Engineer: The target is the C-terminal domain-containing DNA mimic protein DMP19 from Opitutaceae, or possibly one domain of it: MNADLAMQRALDRLKRLGFAGLSEEEKTLAAIWHFESKVANAGFERYFKTVDGELARHAPAAFRAVEARTQAEIAEQANAVFGPGGVPTDPRLREQALRTLSDEARRTFDALERRYFESARDLEDRLARYLERHAPAAR

The starting design is a 64-residue minibinder: MSEREELIAKAREMRAKLSEELDVLQEKAFRSGLNSPDMKAYVKARDEFAQWSLAYLRALEQED

Modelled complex:
Amino acid sequence: MNADLAMQRALDRLKRLGFAGLSEEEKTLAAIWHFESKVANAGFERYFKTVDGELARHAPAAFRAVEARTQAEIAEQANAVFGPGGVPTDPRLREQALRTLSDEARRTFDALERRYFESARDLEDRLARYLERHAPAAR
Amino acid sequence: MSEREELIAKAREMRAKLSEELDVLQEKAFRSGLNSPDMKAYVKARDEFAQWSLAYLRALEQED
């Protein structure tokens, strides 16, 4: 199954089954897709306003699973802006936290966004290798 | 207005325009697939957004 089809399937199953109903591979794909689609299009504030909190919490592990270490660090540091409790899963609490961000926290998001846009664009290759490793190995 | 401030203002404007377009383009590209013309259009606009975002963020980090 190519990366595009696997991603579409994971997102469709996320909608039907919720995060807990996904396989580990599906959680990886869904978390990466949501991170990429929002950060690349609008930045971290839009990402945290719109993503499911469970997906946001999973994003660092998802990037590590595909061996995208730079993106994993960025996602982890962005999540840490919310403090030791992590990204709130309640969207209202998460939005309230975003409205009350300190100037320092906003500068942290800016620095992480810069680092994100300066990163190498090899994620497609990493996703393909991940899926090859986790594809059904039936011969 | 300084050259830095003009760049920040222009980049903010361009980022806002591209971000709005990217929401539409991404939805089309997602349904059309990886090698579709819609995906190529999305990637092109995303690369432009990335270029303006870097200009914006680097200008913000300069002394002022």
């Amino acid at each position: 199954m190519n990366a595009d089809l696997a991603m579409q399937r994971a997102l469709d199953r996320l909608k039907r089954l919720g995060f807990a109903g996904l396989s580990e591979e599906e959680k990886t794909l869904a978390a990466i897709w949501h991170f990429e689609s929002k950060v690349a299009n609008a930045g971290f504030e839009r990402y945290f306003k719109t993503v499911d909190g469970e997906l946001a919490r999973h994003a660092p592990a998802a990037f590590r699973a595909v061996e995208a270490r730079t993106q994993a660090e960025i996602a982890e540091q962005a999540n840490a802006v919310f403090g030791p409790g992590g990204v709130p899963t309640d969207p209202r609490l998460r939005e309230q936290a975003l409205r009350t961000l300190s100037d320092e926290a906003r500068r942290t998001f800016d620095a992480l966004e810069r680092r994100y846009f300066e990163s190498a664009r090899d994620l497609e290759d990493r996703l393909a290798r991940y899926l090859e490793r986790h594809a059904p190995a039936a011969r | 207005m300084s050259e830095r401030e003009e760049l920040i203002a222009k980049a903010r404007e361009m980022r806002a325009k591209l971000s709005e377009e990217l929401d539409v383009l991404q939805e089309k590209a997602f349904r059309s697939g990886l090698n579709s013309p819609d995906m190529k259009a999305y990637v092109k606009a995303r690369d432009e957004f990335a270029q303006w975002s870097l200009a914006y963020l680097r200008a913000l980090e300069q002394e002022d």

Where do they meet?

Analyst: The binder's first helix runs past the target's Asn41, Ser37, Trp33 and Leu11, and the following loop reaches target Asp4. Its second helix lies across the target's Ala40, Phe117 and Arg114, near the acidic Asp110, Glu113 and Glu118. All structures and binding effects here are computed, with no experimental measurement behind them.

Engineer: Real talk, is editing the binder with p.Leu22Asn, p.Phe30Arg and p.Arg46Leu bad news for binding?

Analyst: No, predicted binding rises, and this variant becomes the parent sequence. In the first helix, Asn22 adds a hydrogen bond to target Asn41, which leucine only leaned against. Arg30 gives up phenylalanine's contacts with target Gln8 but keeps Leu11 and Trp33 and gains a salt bridge to Asp12, despite nearing Lys15. In the second helix, Leu46 rests against the target's Ala40 and Asn41, ending a like-charge approach to Arg121. Other bonds rearrange too, with binder Arg15 trading target Glu113 for the backbone of Ala42. No single edit can take the credit.

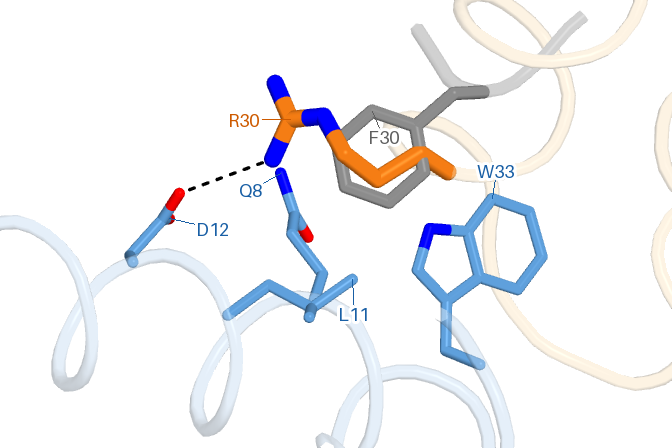
The p.Phe30Arg edit beside target Gln8, Leu11, Asp12 and Trp33, with the old side chain gray, the new one orange and target residues blue. Throughout, dashed lines are the polar contacts of just the one model drawn; the text goes by what most predictions agree on, which may be fewer bonds.

Engineer: Are p.Arg30Tyr, p.Phe49Leu and p.Leu57Ala together expected to enhance or reduce affinity?

Analyst: They are expected to reduce it sharply, and the binder has no reliable placement. Tyrosine cannot keep Arg30's salt bridge. In the second helix, Phe49 spans the target's Ala40, Asn41, Ala42 and Phe117, while Leu57 lies against Asp110, Glu113 and Arg114. Shrinking both probably leaves gaps.

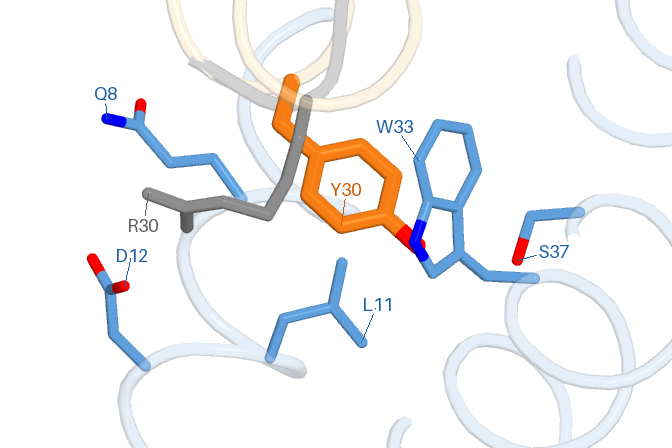
The p.Arg30Tyr edit, laid onto the parent's pose, near target Leu11, Asp12 and Trp33.

Engineer: Following p.Glu20Ala, how does the binder compare with the parent sequence?

Analyst: It is predicted to bind better, so Ala20 is carried forward. Neither residue at this first-helix position touches the target steadily, so contacts don't explain the gain. Alanine's preference for helices might contribute.

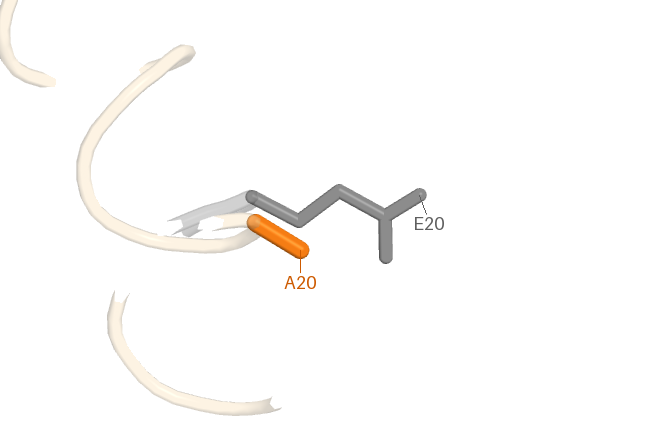
The p.Glu20Ala edit, with no target residue close enough to draw.

Engineer: Is p.Leu46Asp bad news for binding?

Analyst: Yes, predicted binding suffers badly. Leucine's contacts with the target's Ala40 and Asn41 give way to a salt bridge with Lys38, and the binder sits differently. A short, charged side chain seems a poor fit for that largely uncharged patch.

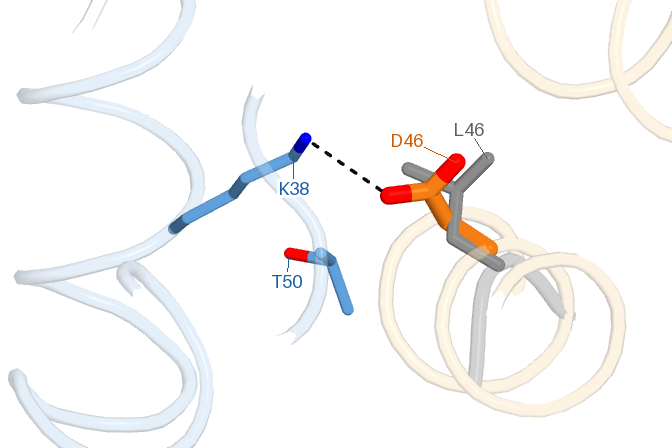
The p.Leu46Asp edit near target Lys38 and Thr50, with the old binder laid onto the new pose.

Engineer: Should we expect p.Arg15Lys, p.Arg31Ala and p.Met39Gln to raise or lower affinity?

Analyst: Expect a steep drop, with no dependable pose. In the first helix, Arg15 hydrogen-bonds to the backbone of target Ala42, and Arg31 only grazes Leu5 and Gln8. Met39, in the second helix, lies against the target's Trp33 and Glu124. Lysine's shorter reach or glutamine's polarity could be responsible, but the effects aren't separated.

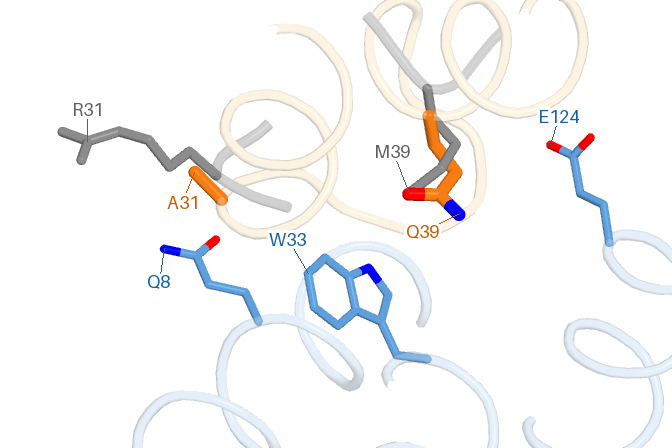
The p.Met39Gln and p.Arg31Ala edits with target Gln8, Trp33 and Glu124.

Engineer: How does a variant with p.Gln26Glu, p.Met39Ala and p.Leu54Ile compare with the parent sequence?

Analyst: It is modelled to bind far worse, and its position is uncertain. Gln26, in the first helix, touches target Trp33 and hydrogen-bonds to the backbone of Ser37, but glutamate lacks its donor group. Alanine removes most of Met39's reach toward Trp33. Isoleucine reshapes the second-helix Leu54, which fits against the target's Arg114, Phe117 and Glu118. Any of these might hurt.

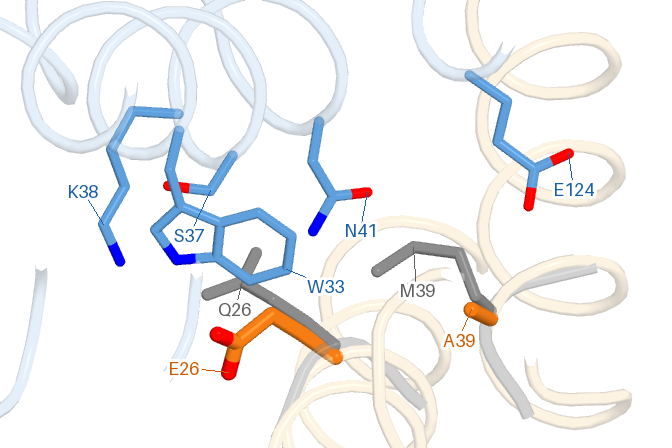
The p.Gln26Glu and p.Met39Ala edits, laid onto the parent's pose, near target Trp33, Ser37 and Glu124.

Engineer: Honestly, do p.Leu18Ile, p.Ala50Ile and p.Glu61Val spell trouble?

Analyst: Yes, predicted binding falls heavily, and no trustworthy pose emerges. Leu18, in the first helix, just brushes target Asn41. In the second, Ala50 sits against target Phe117, and Glu61 forms a salt bridge with Arg114 that valine cannot make. All three replacements also branch next to the backbone, which helices tend to dislike.

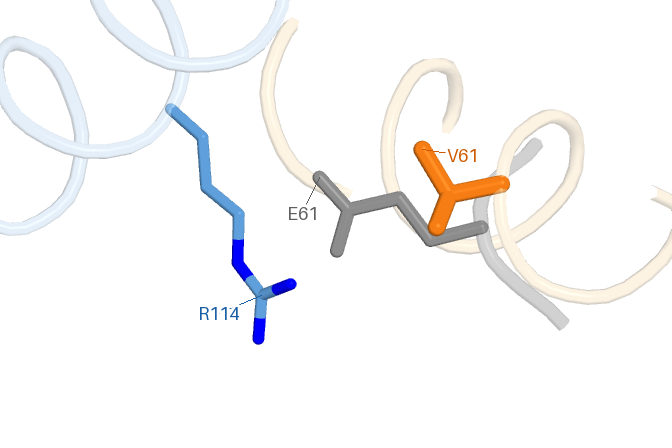
The p.Glu61Val edit, laid onto the parent's pose, beside target Arg114.

Engineer: Are p.Asp23Tyr, p.Asn35Lys and p.Leu57Glu expected to be affinity-enhancing or affinity-reducing?

Analyst: Strongly reducing in the prediction, with the binding arrangement unresolved. Asp23, in the first helix, hydrogen-bonds to target Asn41, and the loop's Asn35 to target Asp4. Longer replacements may disrupt both bonds. Glu57 would also bring negative charge close to the target's Asp110 and Glu113.

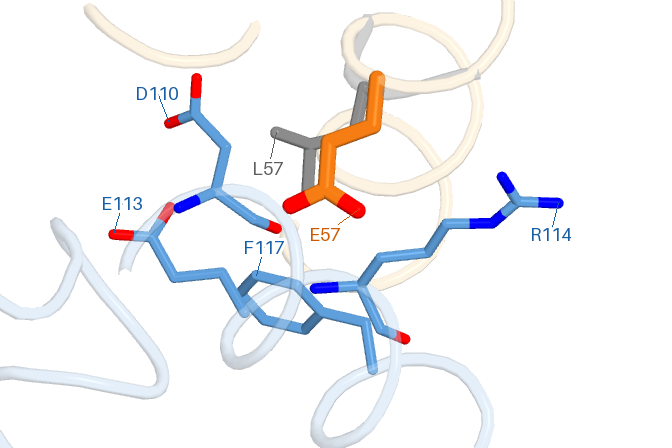
The p.Leu57Glu edit, laid onto the parent's pose, among target Asp110, Glu113, Arg114 and Phe117.

Engineer: Following p.Phe49Gln, p.Ala50Leu and p.Leu57Tyr, where does the binder stand?

Analyst: Far below the parent sequence in predicted binding, and it cannot be placed with confidence. Glutamine replaces the ring lying against target Phe117 with a polar group, while Leu50 and Tyr57 add bulk beside Phe117 and Arg114. Lost nonpolar contact and crowding are both plausible.

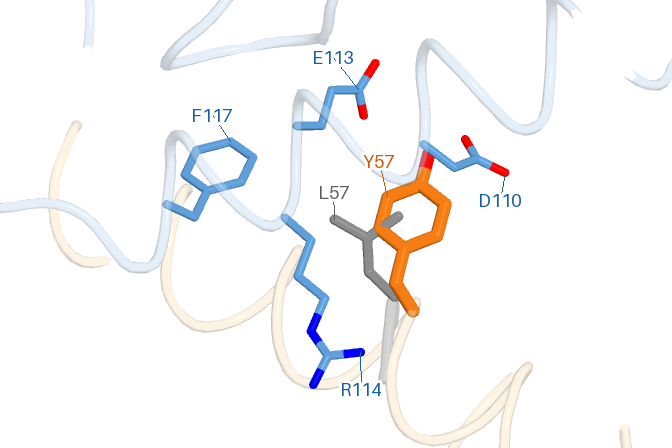
The p.Leu57Tyr edit, laid onto the parent's pose, among target Asp110, Glu113, Arg114 and Phe117.

Engineer: Real talk, is p.Leu57Ile alone bad news?

Analyst: Yes, computed binding suffers greatly. Isoleucine still touches the target's Glu113 and Arg114 but loses Asp110, and binder Arg15 loses its hydrogen bond to target Ala42. Leucine and isoleucine are equal in size and similarly nonpolar, so shape appears to matter here.

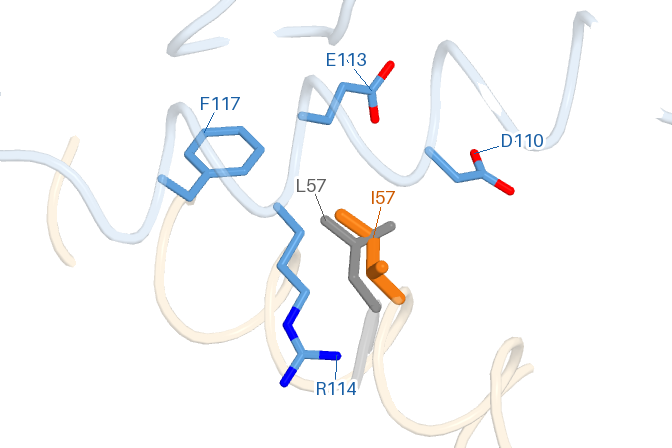
The p.Leu57Ile edit with target Asp110, Glu113, Arg114 and Phe117.

Engineer: Is p.Ser53Glu expected to strengthen or weaken affinity?

Analyst: It is expected to weaken it greatly, leaving no convincing pose. Ser53 is a small second-helix residue tucked against target Phe117. Glutamate may be too long there, and its charge could be repelled by nearby target Glu113.

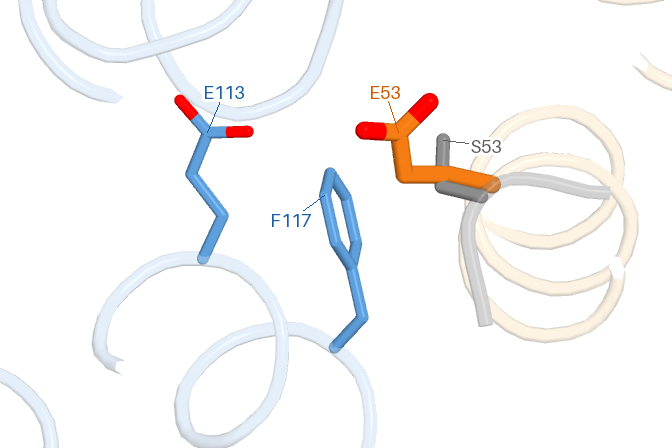
The p.Ser53Glu edit beside target Glu113 and Phe117.

Engineer: With p.Asn35Ser, p.Met39Ala and p.Leu54Ile, how does binding compare?

Analyst: It is predicted to be far worse, with no settled pose. Serine may be too short to keep Asn35's hydrogen bond to target Asp4. The other two edits, facing the target's Trp33 and Phe117, also appeared together earlier with a similar outcome. That casts suspicion on the pair without isolating either.

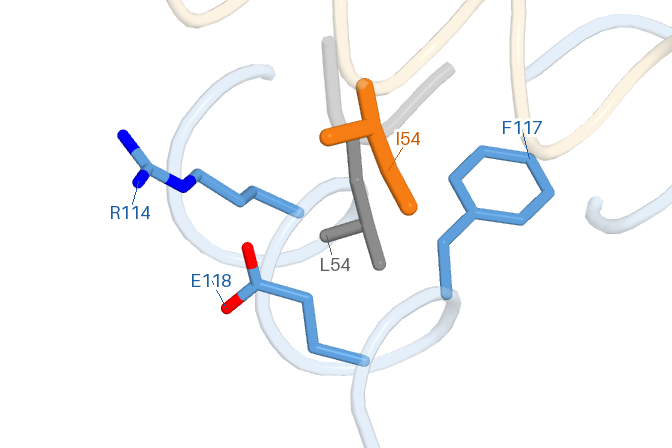
The p.Leu54Ile edit beside target Arg114, Phe117 and Glu118.

Engineer: Is p.Ala50Gln bad news for binding?

Analyst: Yes, modelled binding drops steeply, and the pose becomes unreliable. Alanine offers only a methyl group to target Phe117. Glutamine is longer and polar, so either size or polarity could be the problem.

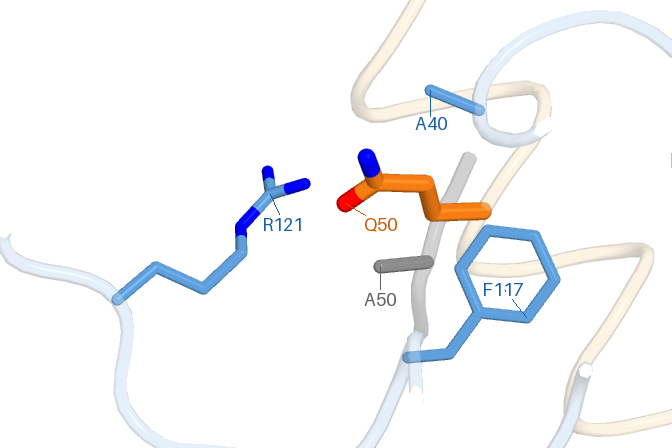
The p.Ala50Gln edit among target Ala40, Phe117 and Arg121.

Engineer: Is p.Ala50Ile by itself expected to enhance or reduce affinity?

Analyst: It is expected to reduce it markedly, again without a credible pose. A nonpolar replacement fails too, which points to limited room against target Phe117. That fits the earlier variants carrying isoleucine or leucine here.

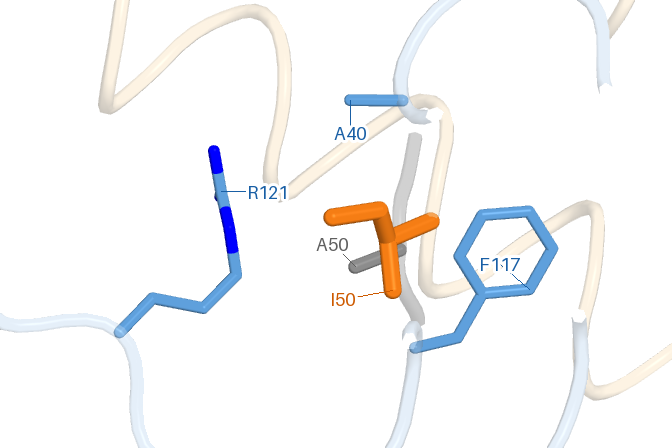
The p.Ala50Ile edit among target Ala40, Phe117 and Arg121.

Engineer: Following p.Leu54Tyr, how does the binder compare with the parent sequence?

Analyst: It is predicted to bind much worse, with its placement in doubt. Leucine nestles among the target's Arg114, Phe117 and Glu118, where a rigid ring may not fit. Since both variants with isoleucine here also fared poorly, this spot may favor leucine's particular shape.

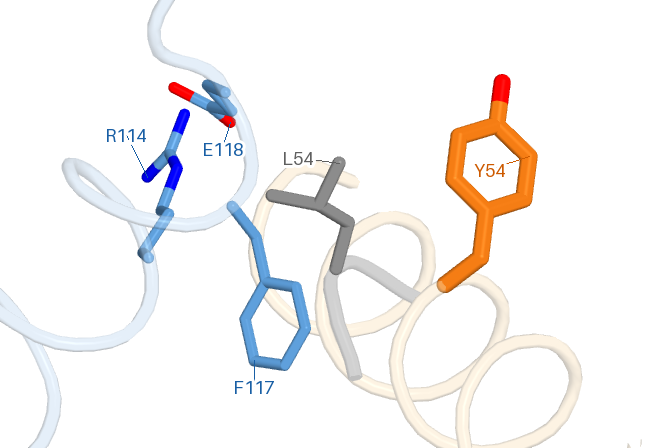
The p.Leu54Tyr edit beside target Arg114, Phe117 and Glu118.

Engineer: Frankly, are p.Asp23Glu, p.Arg58Asp and p.Glu61Asp bad news for binding?

Analyst: No, predicted binding rises, and all three are kept. Near the end of the second helix, Arg58 paired with target Glu118 but sat close to the like-charged Arg114. Asp58 forms a salt bridge with Arg114 instead. Asp61 preserves glutamate's bridge to that arginine, and binder Leu57 gains a backbone hydrogen bond to it. Glu23 loses aspartate's hydrogen bond and only skims target Asn41. Better charge matching around Arg114 is a plausible cause, though no edit is isolated.

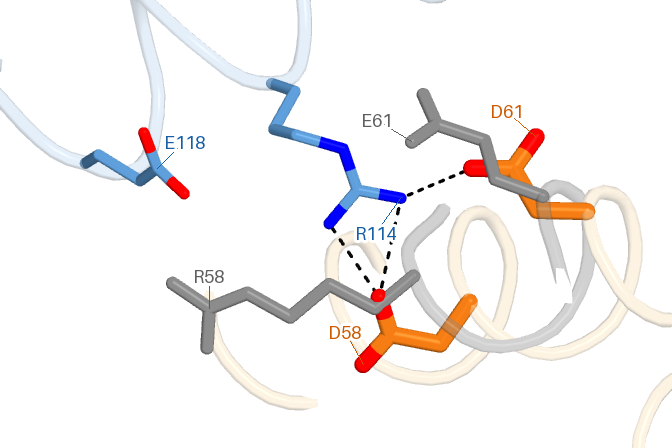
The p.Arg58Asp and p.Glu61Asp edits with target Arg114 and Glu118.

Engineer: Which design is best overall?

Analyst: That last variant, which carries p.Glu20Ala, p.Leu22Asn, p.Asp23Glu, p.Phe30Arg, p.Arg46Leu, p.Arg58Asp and p.Glu61Asp. It is predicted to bind far better than the starting design, with a confidently modelled interface.

Its sequence is: MSEREELIAKAREMRAKLSAENEVLQEKARRSGLNSPDMKAYVKALDEFAQWSLAYLDALDQED

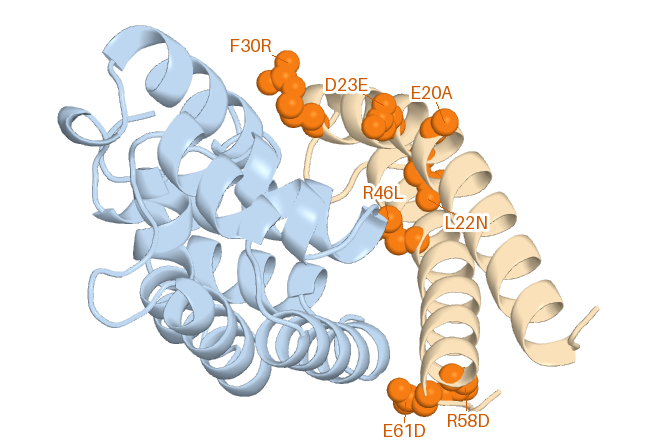
The final complex, with the target pale blue, the binder pale orange and side chains that differ from the start shown as orange spheres.

Engineer: So what does this target want from a binder?

Analyst: The predictions favor a close-fitting second helix against the target's Ala40, Asn41, Phe117 and Arg114. That means nonpolar Leu46 and Phe49, small residues at 50 and 53, and leucine at 54 and 57. Single edits support all of these except Phe49, which changes only alongside others.

Around that core, the favored design matches polar partners, though this evidence comes from grouped edits and modelled contacts. Binder Asp58 and Asp61 pair with target Arg114, Arg30 with Asp12, Asp47 with Arg121, and Lys40 with Glu124. Binder Ser19 and Asn22 hydrogen-bond to target Asn41, Arg15 and Gln26 to the target's backbone, and Asn35 to Asp4. Binder Gln26, Arg30, Met39 and Tyr42 cover target Trp33.

The predictions argue against added bulk at binder positions 50, 53 and 54, aspartate at 46, and treating isoleucine as interchangeable with leucine at 57. More tentatively, they discourage placing positive charges beside the target's Arg114 and Arg121.